# Reading an antibody interface with a DUF3846 domain-containing protein

The starting design is an antibody Fv that sits against several strands and neighbouring loops of a DUF3846 domain-containing protein. Its CDR-H3 pairs backbone to backbone with one strand, while the surrounding loops meet charged and aromatic side chains. All structures here come from modelling, and the binding effects are predicted from them rather than measured.

Target sequence: MIARVKIDGNYLETLDSEGRKIARTYCKAMLLGNSSKIVIVQDGNYIEVLDQDLKKIARKFLKIDRFLGASGDTFSVQSGNYAETYNMECKQISRNYSK

Starting design: VH: QVQLVQSGAEVKKPGASVKVSCKVSGYSITDDVIHWVRQAPGKGLEWMGGFDSKDGETIYAQKFQGRVTMTEDTSTDTAYMELSSLRSEDTAVYYCATLNDIVVTDSDYVPWGQGTLVTVSS VL: QSVVTQPPSVSAAPGQKVTISCSGSSSKFEDDLFSWYQQLPGTAPKLLIYDDDDRPSGIPDRFSGSKSGTSATLGITGLQTGDEADYYCGTLSRDSIYVVFGGGTKLTVL

The predicted pose of the binder on its target:
């Protein structure tokens, strides 16, 4: 389980609840956030979902206005006037009007 | 399991139009980008264009601009490609595919439709 | 117009190694993501390599990809007769849905 994600230069690290390194990888993509299960990064107009070992689970061409957060095996983004939630395979599971 | 299932083979006369369907199963098409790629007998893959259902962005390859229309029906999770003013050189297998998106739980990571043969003959 | 160019054919004996090049025509390809597809006769293309050098879990490690500048290379070692197929490179833009395919390379295993 991911307790924390750390940026070290161009490297991304996942750490457990005891501060031990789970994984470390070279990553030029921008870290958006994480949950205890997944890490979300952005590379151009691509959103990528990584597991705790920093292995790619899915990548989607997805233009977003803002990252809203990740929880469990899902993440949420703002796109126009909508908050959209995606599962870890980058499939949309809900869409709600938000402002 | 995600699948792209295309409509059956078609035989057309020169000057007609053809509309090929691509039904997505296993999830909703509402935020997908669907591409159309054709392949004439013995020839290479030829990208025709793509449609992003999320914002309606559509890009057609210049060769097909003016003859091709790509649409989607989100209520049936079906993408369509229509090619008009058919000629014999439009005889090809037409594929739909997602191309941009990778999912490691899909059997091929990037799903393709099975292909639709369109034969244009007089 | 932005194109990628592949050799039309390559050949080698079983057990040997081949490489297939994919050369981009402009600097835009420095930022693009390269993919490789295998097409066996009568079938839809199948992904071999994505994101320049990543391999789907069902693809043997004798298939490899690399990128240098605007060019990509598919490497196949330990050639088998079942590798006889057409191979395509494709590129994805980071900013749009525009796609570029190479003309394809026919691999013959002699």
């Amino acid at each position: 389980m991911i307790a924390r994600v750390k940026i070290d230069g161009n490297y991304l690290e996942t750490l457990d609840s005891e501060g031990r390194k789970i994984a470390r990888t070279y990553c030029k993509a921008m870290l958006l956030g994480n949950s205890s299960k997944i890490v979300i990064v952005q590379d151009g107009n691509y959103i990528e979902v990584l597991d705790q070992d920093l292995k790619k689970i899915a990548r989607k061409f997805l233009k977003i206005d803002r990252f809203l957060g990740a929880s469990g095996d899902t993440f949420s983004v703002q796109s126009g006037n909508y908050a959209e939630t995606y599962n870890m395979e980058c499939k949309q599971i809900s869409r709600n009007y938000s402002k | 399991q995600v699948q792209l299932v295309q409509s059956g083979a078609e035989v057309k006369k020169p000057g007609a139009s053809v509309k090929v369907s691509c039904k997505v199963s296993g999830y909703s098409i509402t935020d997908d980008v669907i591409h159309w790629v054709r392949q004439a007998p013995g020839k290479g893959l030829e990208w025709m264009g793509g449609f992003d259902s999320k914002d309606g962005e559509t890009i057609y390859a210049q060769k097909f601009q003016g003859r091709v229309t790509m649409t989607e029906d989100t209520s049936t999770d079906t993408a369509y490609m229509e090619l008009s003013s058919l000629r014999s050189e439009d005889t090809a297998v037409y594929y739909c595919a997602t191309l941009n998106d990778i999912v490691v739980t899909d059997s091929d990571y990037v799903p393709w439709g099975q292909g639709t043969l369109v034969t244009v003959s007089s | 117009q932005s194109v990628v160019t592949q050799p039309p054919s390559v050949s080698a004996a079983p057990g040997q190694k081949v490489t297939i090049s994919c050369s981009g025509s402009s600097s835009k390809f420095e930022d693009d993501l390269f993919s490789w597809y295998q097409q066996l006769p009568g079938t839809a293309p199948k992904l071999l390599i994505y994101d320049d050098d990543d391999r789907p879990s069902g693809i043997p490690d004798r298939f490899s990809g690399s990128k240098s500048g605007t060019s990509a290379t598919l490497g196949i070692t330990g050639l088998q007769t079942g590798d006889e197929a057409d191979y395509y490179c494709g590129t994805l833009s980071r900013d749009s849905i525009y796609v570029v395919f190479g003309g394809g390379t026919k691999l013959t295993v002699l």

Numbering is sequential along each chain. Binder residues carry the label VH or VL, and all other numbered residues belong to the target. Each candidate makes one change to the template, meaning the best design so far.

## 1. VH L99D

VH Leu99, in CDR-H3, only grazes the target's Arg59. With aspartate here, does the binder hold on as well as before?

Prediction: No, it holds on far less well. No reliable pose emerges. Such a slight contact cannot explain the loss, though a charge here might disturb the loop itself.

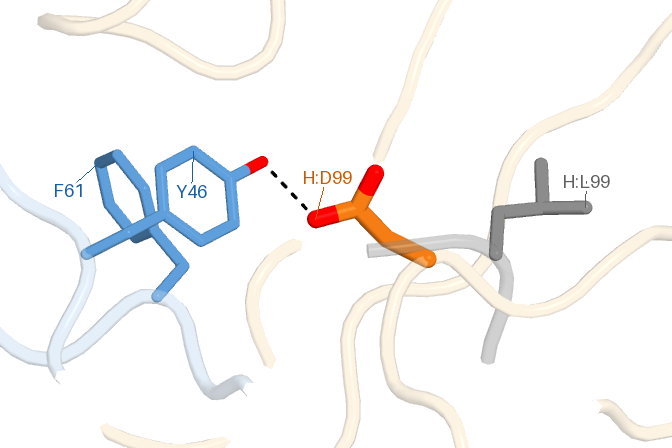
VH L99D, with the old side chain in gray, the new one in orange, and the target's Tyr46 and Phe61 in blue. These views use one predicted model apiece and draw its polar contacts as dashes; only those that persist from model to model count as bonds in the text.

## 2. VH I102P

VH Ile102 rests against Arg59, and their backbones share a hydrogen bond. How does proline affect recognition of the target?

Prediction: Recognition suffers badly. The candidate cannot be placed with confidence. Proline lacks an amide hydrogen and restricts the backbone, so it probably disrupts the strand pairing.

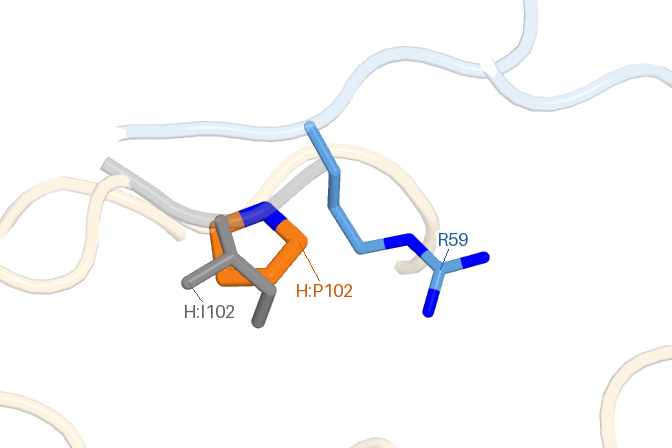
VH I102P beside the target's Arg59.

## 3. VL S96R

VL Ser96, in CDR-L3, makes only glancing contact with Phe61. Is arginine an improvement on the template?

Prediction: No, a large step backward. There is no dependable pose to inspect, but a long, charged side chain may not fit where serine sits beside the aromatic ring.

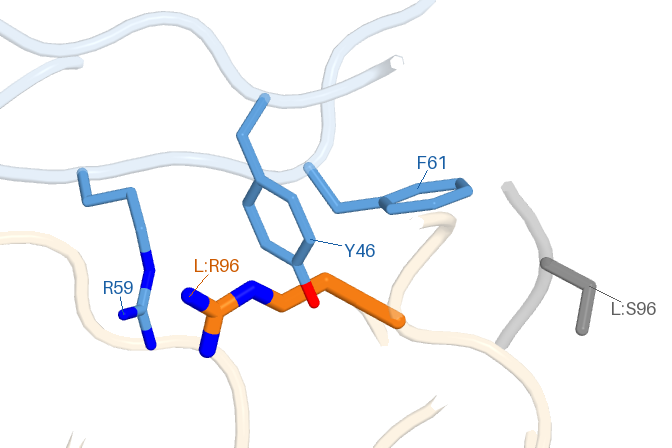
VL S96R laid onto the template's pose, with the target's Tyr46, Arg59 and Phe61.

## 4. VH D55E

VH Asp55, in CDR-H2, forms a salt bridge with Lys63. Should glutamate make the candidate bind worse than the template?

Prediction: Yes, worse. Glutamate touches Lys63 but makes no salt bridge. Elsewhere, VH Tyr27 loses its packing against Lys91, VH Ile102 its packing against Arg59, and VH Thr105 its hydrogen bond to Glu89. The charge is unchanged, so the extra length probably misplaces it.

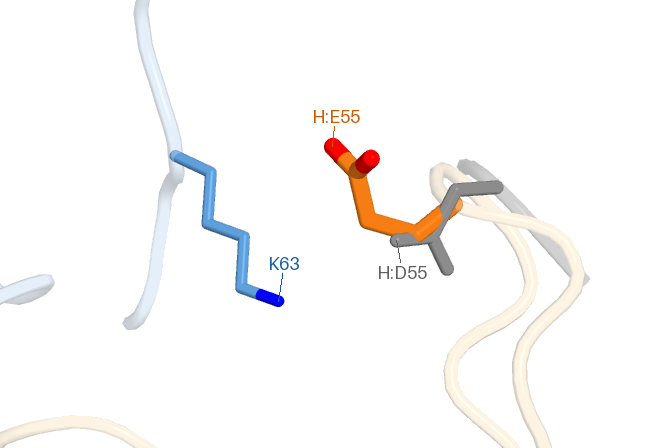
VH D55E beside the target's Lys63.

## 5. VH K54E

VH Lys54 lies against Leu62, hydrogen-bonds to Ser79 and forms a salt bridge with Glu84. What is the net effect of glutamate here?

Prediction: A large net loss in binding. No convincing complex is found. Reversing the charge likely turns attraction to Glu84 into repulsion.

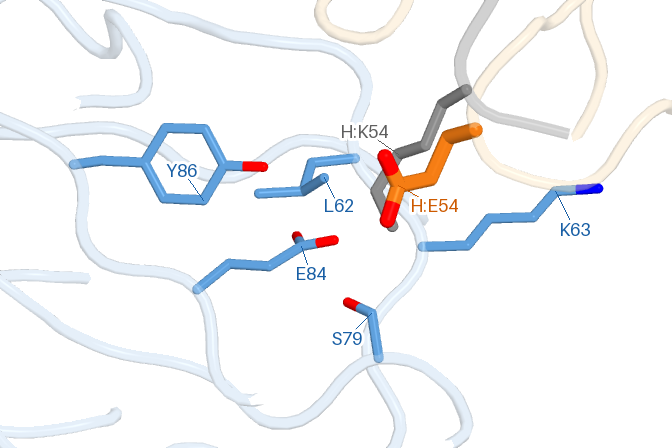
VH K54E among the target's Leu62, Lys63, Ser79, Glu84 and Tyr86.

## 6. VH N100R

VH Asn100, in CDR-H3, hydrogen-bonds to Tyr46, contacts Phe61 and makes a backbone hydrogen bond to Arg59. Does arginine give a better, worse or equivalent binder?

Prediction: A far worse binder. Its placement is uncertain. Arginine may crowd the two aromatic rings while bringing positive charge close to Arg59.

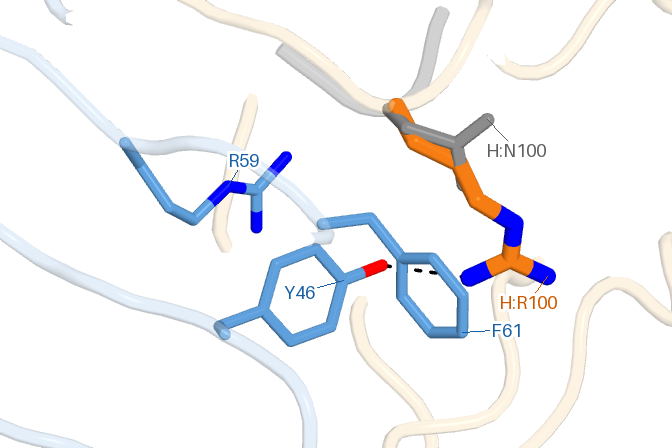
VH N100R with the target's Tyr46, Arg59 and Phe61.

## 7. VH D31E

VH Asp31, in CDR-H1, leans on Lys60 and makes a backbone hydrogen bond to it, while also bonding to the backbone of Gln92. Does a candidate with glutamate hold on as well?

Prediction: Yes, about as well, and the template stays. The backbone bond to Lys60 survives, and packing against Gln92 replaces the hydrogen bond there. This site seems to accommodate either acid.

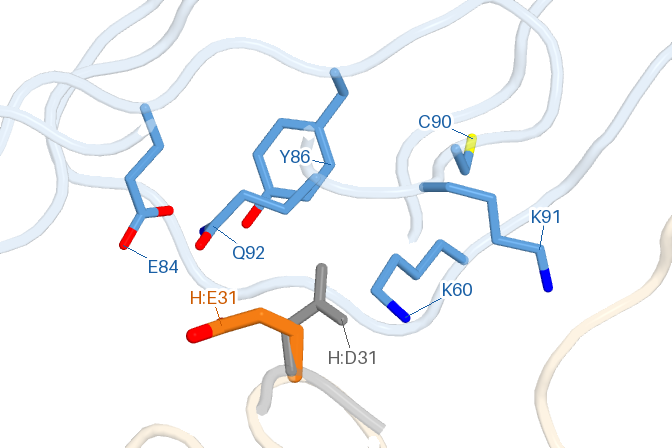
VH D31E near the target's Lys60, Tyr86, Lys91 and Gln92.

## 8. VH N100M

VH Asn100 still sits among Tyr46, Arg59 and Phe61. What does methionine do to recognition?

Prediction: Recognition looks essentially the same, so asparagine stays. Methionine gives up the hydrogen bond to Tyr46 but nestles against both rings and keeps the backbone bond to Arg59. Elsewhere, VH Asp31 gains packing against Gln92, and VH Asp106 comes near the like-charged Glu89. Flexible, nonpolar contact can apparently stand in for the polar bond.

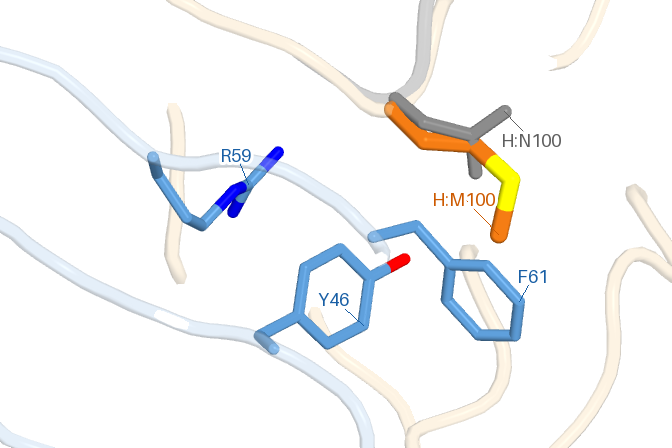
VH N100M with the target's Tyr46, Arg59 and Phe61.

## 9. VH I102D

VH Ile102 meets Arg59 through both packing and backbone pairing. Is aspartate, opposite in charge to that arginine, an improvement?

Prediction: No, a large step backward. No trustworthy pose results. Like proline, aspartate is poorly suited to strands, whereas isoleucine favors them. Backbone shape and nonpolar contact may matter more here than a possible salt bridge.

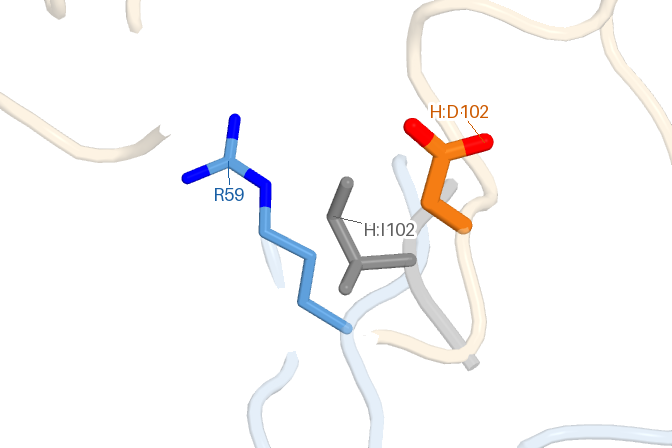
VH I102D beside the target's Arg59.

## 10. VH D101L

VH Asp101 presses against Lys60, forms a salt bridge with it and hydrogen-bonds to the backbone of Phe61. Should leucine weaken binding?

Prediction: No, binding is about the same, and the template is kept. Leucine retains only the packing against Lys60. The polar bonds may earn little more than the cost of stripping water from aspartate, allowing nonpolar contact to compensate.

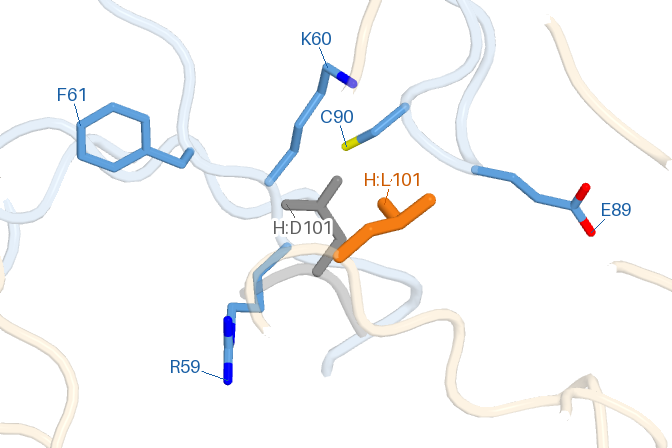
VH D101L near the target's Arg59, Lys60, Phe61 and Glu89.

## 11. VL D95E

VL Asp95, in CDR-L3, uses its backbone to hydrogen-bond to Asn45. What is the net effect of glutamate?

Prediction: Essentially no net effect on binding, so the template stands. The same bond remains, and because it comes from the backbone, a longer acid probably makes little difference.

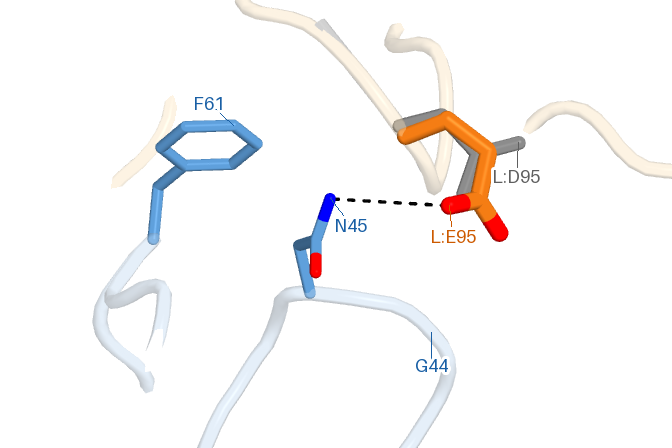
VL D95E with the target's Gly44, Asn45 and Phe61.

## 12. VL R94K

VL Arg94 forms a salt bridge with Asp43 and pairs with the backbone of Asn45. Is the lysine candidate better, worse or equivalent?

Prediction: A better binder, which becomes the template. Lysine keeps both interactions and also fits against Asp43, while VL Asp51 gains packing against Arg59. The smaller charged group may let the surfaces settle closer together.

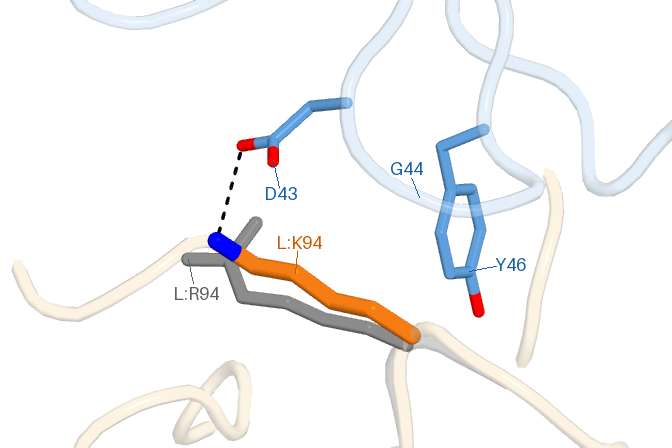
VL R94K with the target's Asp43, Gly44 and Tyr46.

## 13. VL D51Q

VL Asp51, in CDR-L2, forms salt bridges with Lys56 and Arg59 and rests against the latter, but also lies near the like-charged Glu48. With neutral glutamine, does the binder hold on as well?

Prediction: No, it holds on less well. Glutamine touches and hydrogen-bonds to Arg59, but both salt bridges disappear, as does the backbone bond from VH Asn100 to Arg59. The two attractions apparently outweigh the one repulsion.

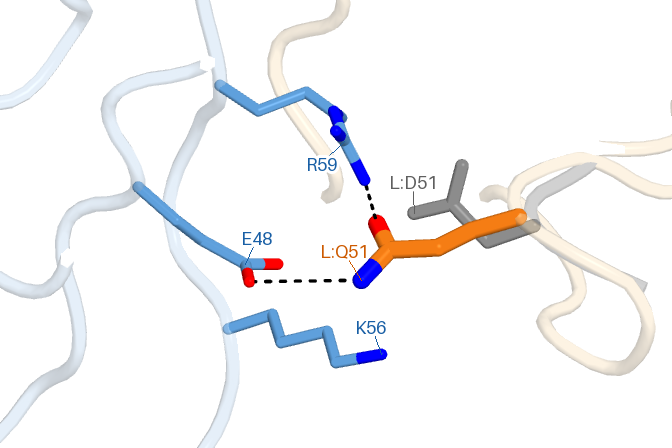
VL D51Q among the target's Glu48, Lys56 and Arg59.

## 14. VH D52Y

VH Asp52, in CDR-H2, only brushes Phe61 and Lys63. How does tyrosine affect recognition?

Prediction: Recognition improves, and this candidate becomes the template. Tyrosine lies against both residues and hydrogen-bonds to the backbone of Lys63. VH Asp31 also gains hydrogen bonds to Tyr86 and Gln92, and VH Asp32 recovers a salt bridge to Lys60 seen in the starting design. The ring likely fills underused space and may steady neighbouring CDR-H1.

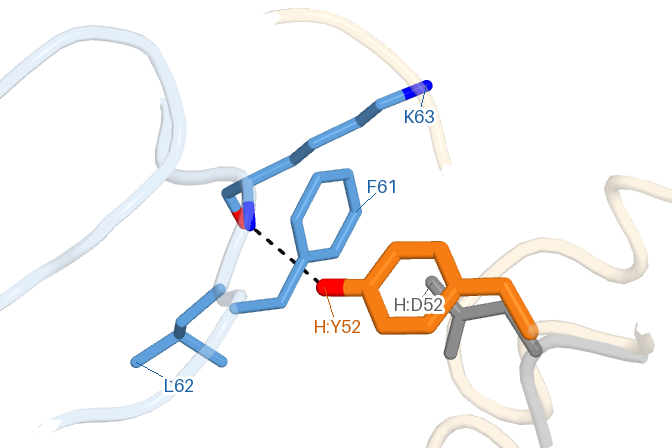
VH D52Y with the target's Phe61, Leu62 and Lys63.

## 15. VH N100W

In this template, VH Asn100 touches Tyr46 and Phe61 and retains its hydrogen bonds to Tyr46 and Arg59. Is tryptophan an improvement?

Prediction: No, a step backward. Tryptophan keeps the Tyr46 packing and the backbone bond to Arg59, but loses the Tyr46 hydrogen bond and the Phe61 contact. VL Leu92 gains contact with Tyr46, while VH Asp101 loses its salt bridge to Lys60 and VL Leu33 its packing against Arg59. Since methionine is tolerated earlier, rigid bulk is the likely problem.

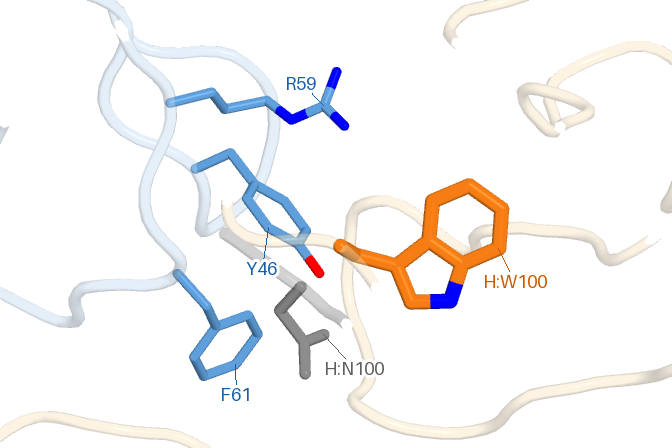
VH N100W with the target's Tyr46, Arg59 and Phe61.

## 16. VH L99V

VH Leu99 still scarcely reaches Arg59. Should the smaller valine make binding worse?

Prediction: No, about the same, and leucine stays. Valine's contact is just as faint. The hydrogen bonds from VH Asp31 to Gln92 and VH Thr105 to Glu89 drop out, along with VH Ile102's packing against Arg59, at no evident cost. Set beside aspartate, this suggests that nonpolar character matters more here than exact size.

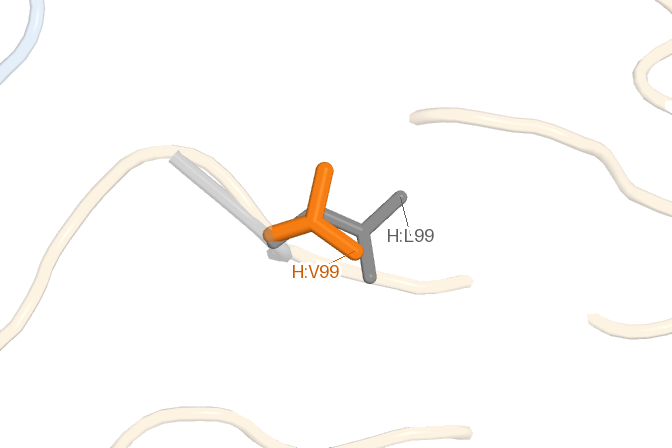
VH L99V, with no target residue near enough to be drawn.

## 17. VL D95T

VL Asp95 still makes its backbone hydrogen bond to Asn45. What is the net effect of threonine?

Prediction: A net gain in binding, and the change is kept. Threonine makes the same bond, so the contacts do not explain the gain. Removing the charge or adding a branched side chain might favor the loop's bound shape.

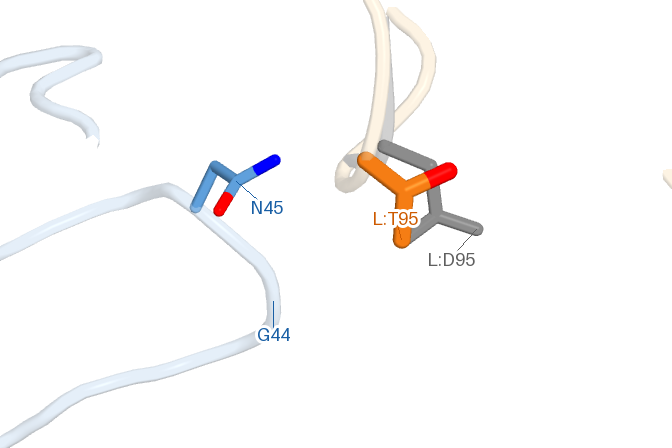
VL D95T with the target's Gly44 and Asn45.

## What this target wants from a binder

The best design carries VL R94K, VH D52Y and VL D95T. It is predicted to bind far better than the starting design, and its interface is modelled with confidence.

Final design: VH: QVQLVQSGAEVKKPGASVKVSCKVSGYSITDDVIHWVRQAPGKGLEWMGGFYSKDGETIYAQKFQGRVTMTEDTSTDTAYMELSSLRSEDTAVYYCATLNDIVVTDSDYVPWGQGTLVTVSS VL: QSVVTQPPSVSAAPGQKVTISCSGSSSKFEDDLFSWYQQLPGTAPKLLIYDDDDRPSGIPDRFSGSKSGTSATLGITGLQTGDEADYYCGTLSKTSIYVVFGGGTKLTVL

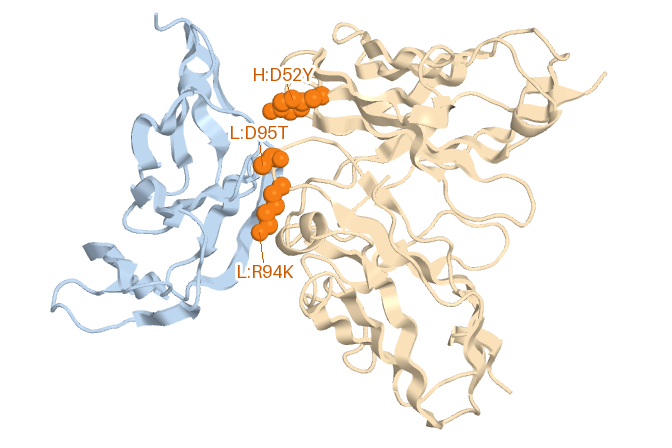
The final complex, with the target in pale blue, the binder in pale orange and the side chains that differ from the start as orange spheres.

The predictions favor a CDR-H3 that pairs with the target's strand, VH Ile102 against Arg59 and VH Val104 against Ile57. They support keeping isoleucine at VH 102, a nonpolar residue at VH 99, and an uncharged one of moderate size, asparagine or methionine, at VH 100. VH 101 accepts aspartate or leucine, and VH 31 either acid.

Around this core, they favor complementary charges: VH Lys54 facing Glu84, the short VH Asp55 facing Lys63, and VL Asp51 facing Lys56 and Arg59. At VL 94, lysine does better than arginine opposite Asp43. Tyrosine at VH 52 adds contact with Phe61 and Lys63, and threonine is preferred to aspartate at VL 95.

The predictions weigh most heavily against aspartate at VH 99, proline or aspartate at VH 102, charge reversal at VH 54, and arginine at VH 100 or VL 96. They also discourage lengthening the acid at VH 55, replacing VL Asp51 with glutamine, and placing tryptophan at VH 100.